Interviewer: The target is the hypervirulence associated protein TUDOR domain-containing protein from Microbacterium.
Target sequence: MSKDNRPIEIGDRFETEDDRDAGRVVEVIEVVSGPRYAGDPKGSIFRTVTEASPKNPQAVGNVQRVSERTLRGKYVRVSR
Starting binder: GPAVRFPNQEVYQRVKRSFREYARENPELVLEFLRNGRERERVVRSAARKYGHDAAFMARFADIHRPLFLRELA

A model of the two together, with the target as the first chain:
């Protein structure tokens, strides 16, 4: 199974791999900033909205800043 | 104003679908809101009324997703 390395774009959706939050999906709604410098381990910073949260329904609609590293490392990109 | 919370993902998803349909039917009006911040109250109230949603949920959704829908419509 190959990793999806394409750039993260507004509209991309990510599902958590954390079983404690199974089924949680976030959607990228804004690029807050690019990497601070070449080689920045966090990469870009995105703003996401929680679109699904079966284990924690009150989280739906919450907006959070999330790093590229976190989205690529702790989530899986899913179809829009 | 105070933060409006969606009660669950079903309500959120219905509002999202309704806003997308409204935008498809009223592209110029929605683009004025998305690009220029104009017509917000008209877009929110009209979309909420047309699809039977609480205007507060529609307003929260529209404000959160303004950047996303600029990409999708523009």
């Amino acid at each position: 199974m190959s990793k999806d390395n394409r750039p993260i774009e507004i509209g991309d959706r990510f599902e958590t791999e954390d079983d404690r939050d199974a089924g949680r999906v976030v959607e990228v709604i804004e690029v807050v900033s690019g990497p601070r410098y070449a080689g920045d381990p966090k990469g870009s910073i995105f703003r996401t909205v929680t679109e699904a949260s079966p284990k924690n329904p009150q989280a739906v609609g919450n907006v959070q800043r999330v790093s590229e590293r976190t989205l690529r490392g702790k989530y899986v990109r899913v179809s829009r | 104003g105070p933060a409006v919370r969606f009660p669950n993902q079903e309500v959120y998803q219905r509002v999202k679908r309704s806003f997308r349909e409204y935008a498809r039917e009223n592209p110029e009006l929605v683009l004025e809101f998305l690009r220029n911040g104009r017509e917000r109250e008209r877009v929110v109230r009209s979309a909420a009324r047309k699809y039977g949603h609480d205007a507060a949920f529609m307003a929260r959704f529209a404000d959160i997703h303004r950047p996303l829908f600029l990409r999708e419509l523009a």
Every structure and every verdict on binding discussed here is computed, and none has been measured in a laboratory. The first mutant carries one swap, Q to E at position 9 in the binder's first helix. How does it fare?

Designer: It ranks level with the baseline, which stays as it is. The binder's Q9 lies against the target's A52 and V60 and hydrogen-bonds to the backbone of S53. E9 keeps only A52. Elsewhere the binder's R60 picks up a hydrogen bond to the backbone of the target's G61, which may offset the loss.

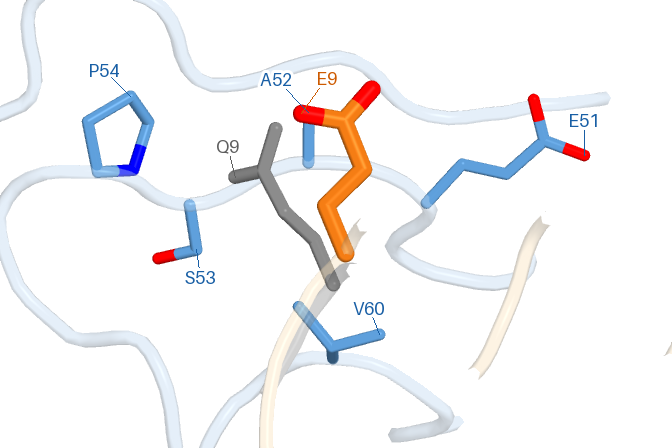
Q to E at position 9 of the binder, old side chain gray and new one orange, near the target's E51, A52, S53, P54 and V60 in blue. The close-ups each come from a single predicted structure, whose polar contacts are dashed; a bond that most other predictions lack is treated as absent in the text.

Interviewer: Next, P to A at position 67, in the binder's fourth helix.

Designer: This mutant is inferior by the score, so P67 stays. In the baseline P67 only grazes the target's I29 and E30. With A67 the model no longer places the binder dependably, so there are no new contacts to compare. A likely reason is that alanine, being smaller, offers even less surface at a spot where contact is already thin.

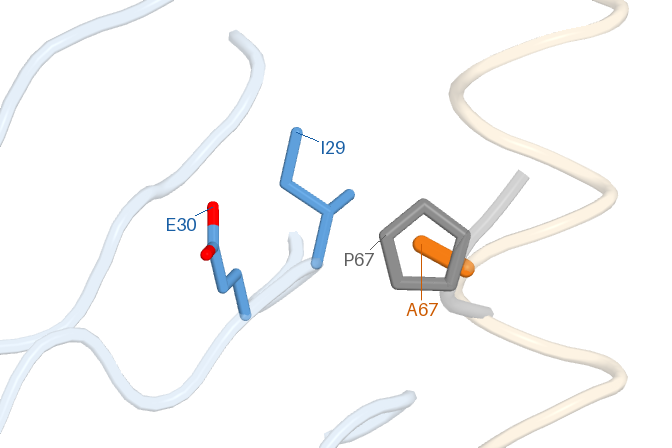
P to A at position 67 of the binder, near the target's I29 and E30.

Interviewer: Back to the first helix: Y to V at position 12.

Designer: The modelled interface deteriorates, and the baseline keeps its tyrosine. Y12 rests on the target's E51 and V60, whereas the V12 mutant has no reliable placement. Valine is much smaller and has no ring, so it probably cannot cover the same surface.

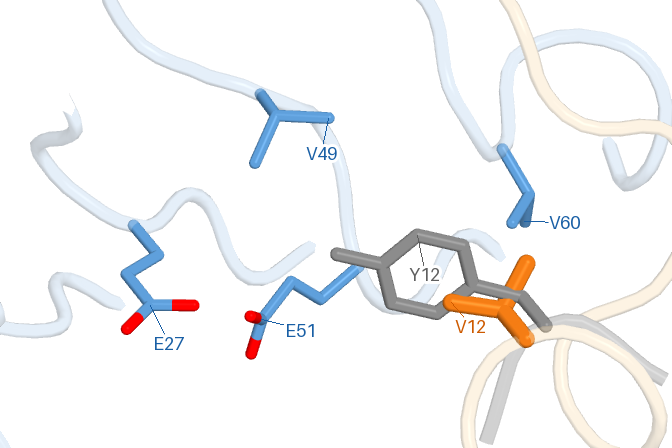
Y to V at position 12, laid onto the baseline's pose, near the target's E27, V49, E51 and V60.

Interviewer: One position along, Q to Y at position 13.

Designer: This one comes out ahead in the prediction, and Y13 is carried into the baseline. The old Q13 makes a hydrogen bond to the backbone of the target's E51. The new Y13 hydrogen-bonds to both R13 and E51 of the target and also lies against E51. Tyrosine plausibly suits the spot because it pairs a polar hydroxyl with a broad ring. The binder's R60 also gains a hydrogen bond to the backbone of G61, so the swap may not act through position 13 alone.

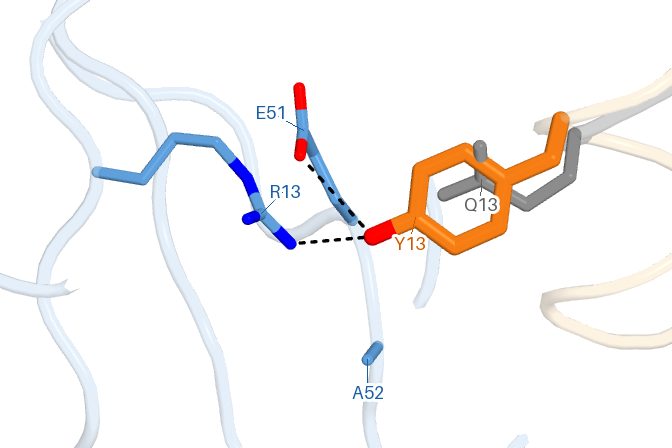
Q to Y at position 13 of the binder, near the target's R13, E51 and A52.

Interviewer: Now three swaps at once: F to P at position 6, Y to I at position 13, and L to F at position 68.

Designer: The mutant ranks far lower, and none of the three is kept. In the baseline F6 sits on the target's V60 and G61, Y13 holds R13 and E51, and L68 covers I10. The model loses its grip on all of that. Two of the swaps remove an aromatic ring from the interface, which may hurt, but the trio cannot say which change does the damage.

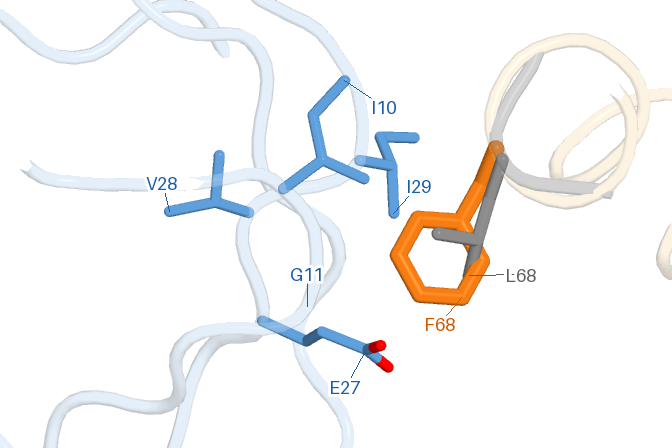
L to F at position 68, one of the three swaps, laid onto the baseline's pose near the target's I10, G11, E27, V28 and I29.

Interviewer: What about P to R at position 27, in the second helix?

Designer: No real difference in the ranking, so P27 remains. Neither residue has a steady contact with the target. There are small shifts in the fourth helix, where P67 now rests on the target's E30 and I64 lets go of G61. A position this far from the target would be expected to matter little to the interface.

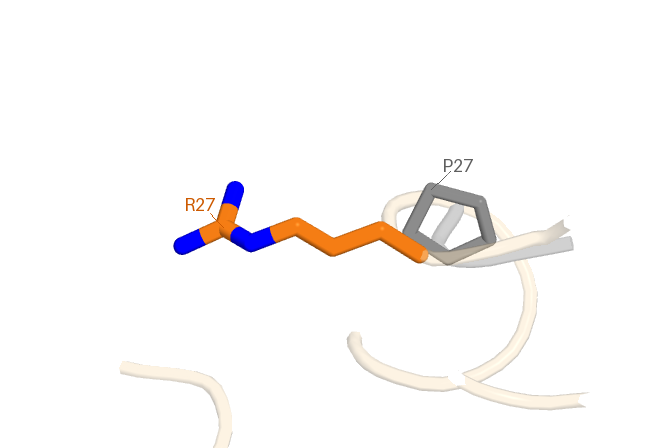
P to R at position 27 of the binder, with no target residue close enough to be drawn.

Interviewer: In the loop before the first helix, P to R at position 7.

Designer: Far inferior by the score, and P7 stays. Proline here makes only a slight contact with the target's P57, yet replacing it leaves the whole binder without a trustworthy position. Arginine is much larger and charged, so it may not fit where a compact proline does. The contacts alone don't explain so large a drop.

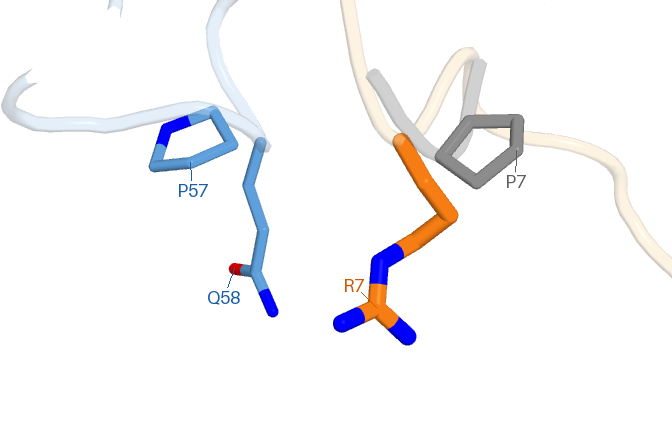
P to R at position 7 of the binder, near the target's P57 and Q58.

Interviewer: Another triple, all in the first helix: Q to N at position 9, Y to H at position 12, and R to H at position 20.

Designer: The prediction puts it far behind, and the baseline is unchanged. Q9 touches the target's A52 and bonds to the backbone of S53, Y12 covers E51 and V60, and R20 has no steady contact. The model finds no convincing arrangement for the mutant. Both interface swaps shorten the side chain, which could cost reach, but the three effects cannot be separated.

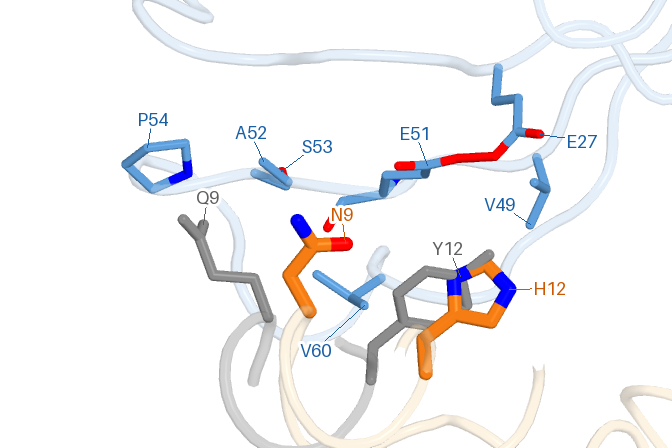
Q to N at position 9 and Y to H at position 12, near the target's E27, V49, E51, A52, S53, P54 and V60.

Interviewer: Position 5 in the opening loop, R to K.

Designer: It holds even with the baseline, and R5 is retained. The binder's R5 hydrogen-bonds to the backbone of the target's Q58, while K5 bonds to N62 instead. Both side chains are long and positively charged, which probably lets one polar contact stand in for the other.

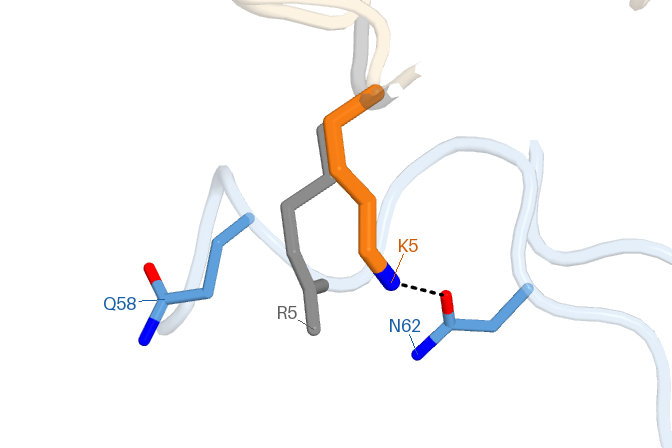
R to K at position 5 of the binder, near the target's Q58 and N62.

Interviewer: And H to W at position 65, in the fourth helix?

Designer: The modelled interface deteriorates badly, so H65 stays. Histidine only skims the target's E27, I29 and V49, and with tryptophan the predicted complex becomes unreliable. Tryptophan is much bulkier, so crowding is a reasonable guess. An aromatic ring is evidently no automatic gain.

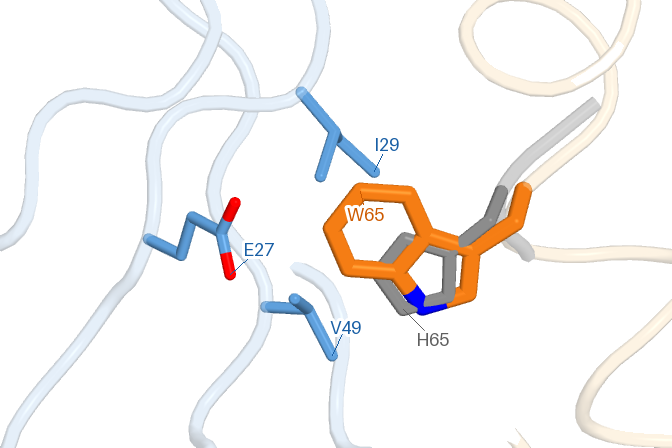
H to W at position 65 of the binder, near the target's E27, I29 and V49.

Interviewer: Position 6 on its own this time, F to L.

Designer: Far lower in the ranking, and F6 is kept. Phenylalanine lies on the target's V60 and G61, and the L6 mutant has no pose worth trusting. Leucine is also greasy, so hydrophobicity alone doesn't seem to be enough. The flat aromatic ring is probably what counts.

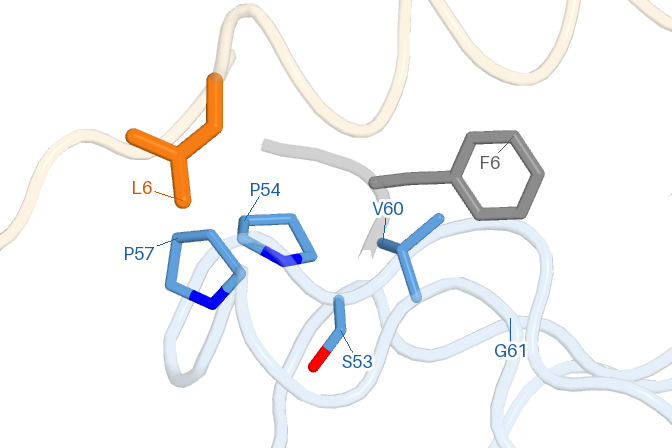
F to L at position 6, laid onto the baseline's pose, near the target's S53, P54, P57, V60 and G61.

Interviewer: Three swaps again: R to K at position 5, K to N at position 16, and R to Y at position 20.

Designer: It comes out far behind. The baseline's K16 forms salt bridges with the target's E27 and E51, R5 bonds to the backbone of Q58, and R20 has no steady contact. None of this survives in a dependable form. R to K at position 5 is neutral by itself, so suspicion falls on the other two swaps or on the combination. Asparagine has no charge to offer two glutamates, which makes position 16 the likelier culprit, though not a proven one.

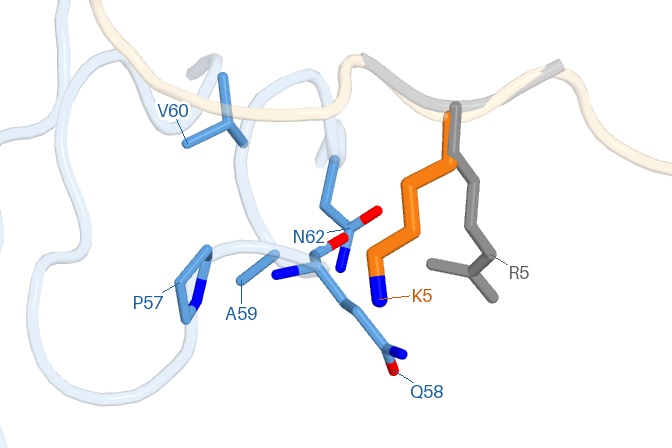
R to K at position 5, one of the three swaps, laid onto the baseline's pose near the target's P57, Q58, A59, V60 and N62.

Interviewer: Then Y to I at position 12, K to V at position 16, and I to V at position 64.

Designer: Much inferior by the score, and all three are dropped. Y12 covers the target's E51 and V60, K16 pairs with E27 and E51, and I64 sits among V49, G61 and V63. The mutant has no settled pose. Losing the ring at 12 and the charge at 16 would both be expected to hurt, but this mutant doesn't apportion the blame.

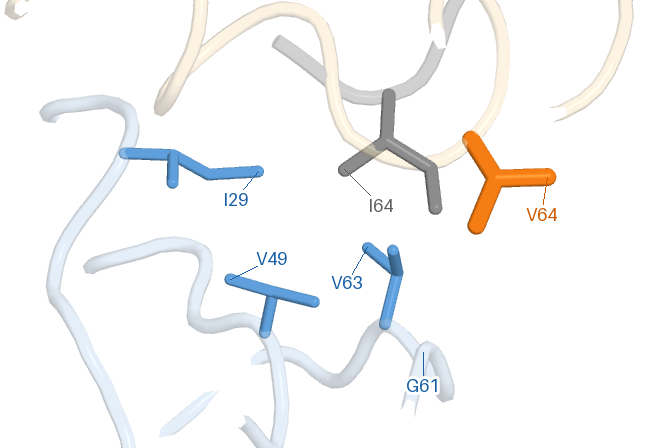
I to V at position 64, one of the three swaps, laid onto the baseline's pose near the target's I29, V49, G61 and V63.

Interviewer: R to L at position 71, near the end of the fourth helix.

Designer: The score barely distinguishes the two, and R71 remains. Arginine rests on the target's I10, and L71 has no steady contact at all. The binder's K16 also ends up near the target's R13, a like-charge pairing. Losing the I10 contact seems to cost little here.

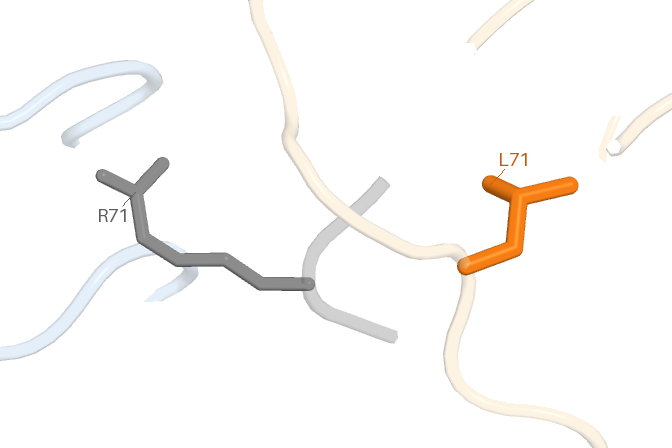
R to L at position 71, with the old binder laid onto the new pose and no target residue close enough to be drawn.

Interviewer: Position 67 again, now P to L.

Designer: This mutant is superior by the score, and L67 joins Y13 in the baseline. Where P67 only brushes the target's I29, L67 lies against I10 and E30. The neighbouring I64 gains I29 and gives up G61. Leucine's larger greasy side chain probably covers more of the surface, which also fits the poor showing of alanine here.

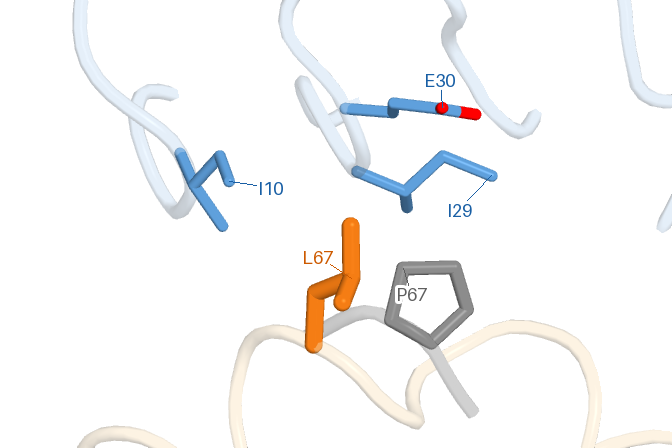
P to L at position 67 of the binder, near the target's I10, I29 and E30.

Interviewer: Three together: E to N at position 39, M to I at position 58, and I to L at position 64.

Designer: The modelled interface improves greatly, and all three swaps are carried forward. Positions 39 and 58 have no steady target contact before or after. I64 touches the target's I29 and V49, while L64 keeps only V49. Elsewhere Y13 gains A52, and R71 forms a salt bridge with E9. Those gains may contribute, but the contacts don't show which swap is responsible.

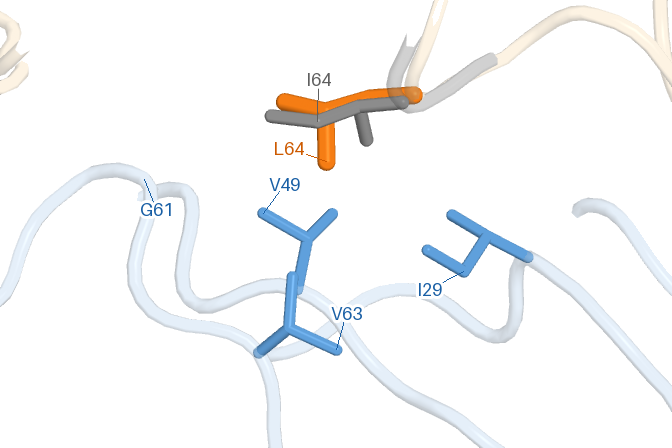
I to L at position 64, one of the three swaps, near the target's I29, V49, G61 and V63.

Interviewer: Position 9 once more, Q to I.

Designer: It falls far behind in the prediction, so Q9 stays. Glutamine touches the target's A52 and bonds to the backbone of S53, and the I9 mutant has no credible pose. Isoleucine cannot make that hydrogen bond. Glutamate lost it too and still held level, so the better inference is that this spot wants a polar side chain.

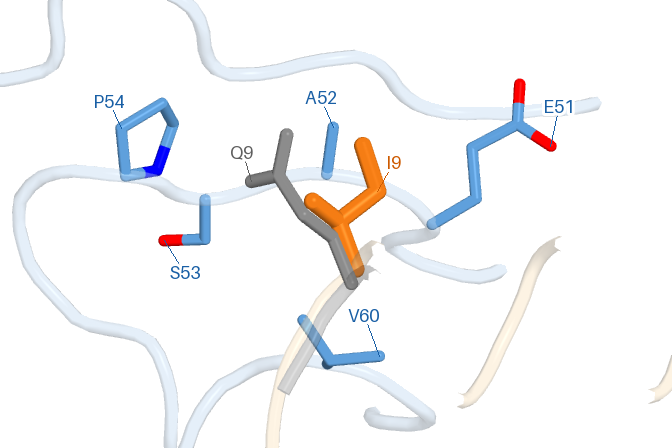
Q to I at position 9, laid onto the baseline's pose, near the target's E51, A52, S53, P54 and V60.

Interviewer: And P to W at position 7?

Designer: It ranks lower, and P7 is kept. W7 grazes the target's P57 and Q58, slightly more than P7 does, so contacts don't explain the drop. Arginine failed here as well, and both replacements are far larger than proline, so bulk may be the common problem.

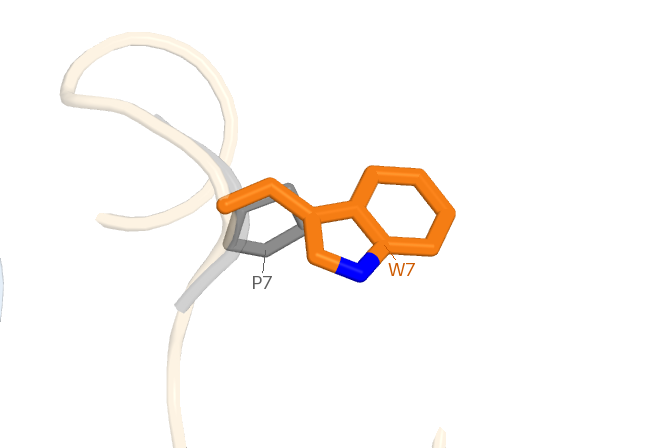
P to W at position 7 of the binder, with no target residue close enough to be drawn.

Interviewer: Which design ends up on top?

Designer: The baseline holding Y13, N39, I58, L64 and L67, which ranks far above the starting binder and has a confidently predicted interface.
Final binder: GPAVRFPNQEVYYRVKRSFREYARENPELVLEFLRNGRNRERVVRSAARKYGHDAAFIARFADLHRLLFLRELA

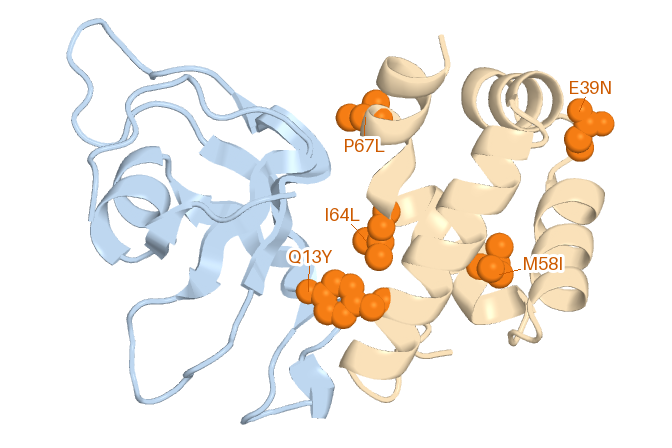
The whole final complex, target in pale blue and binder in pale orange, with the side chains that differ from the start as orange spheres.

Interviewer: So what does this target want from a binder?

Designer: The predictions favor aromatic rings at the binder's positions 6, 12 and 13. F6 covers the target's V60 and G61, Y12 covers E51 and V60, and Y13 adds polar contact with R13. Leucine at 6 and valine at 12 each fail alone. Position 9 favors a polar side chain beside A52, with glutamine or glutamate predicted to serve equally.

Position 5 accepts either arginine or lysine. Position 16 appears to need a positive charge facing E27 and E51, although its replacements were only tried alongside other swaps.

On the fourth helix, position 67 favors leucine against I10 and E30, over both proline and alanine. Leucine at 64 and 68 fits the greasy patch around V49 and I10, but neither position was tested alone. R71 pairs with E9 in the final model, yet leucine there was neutral in an earlier baseline, so its value is uncertain.

What the predictions advise against is bulk at positions 7 and 65, where proline and histidine do better than larger residues, and a purely greasy side chain at 9.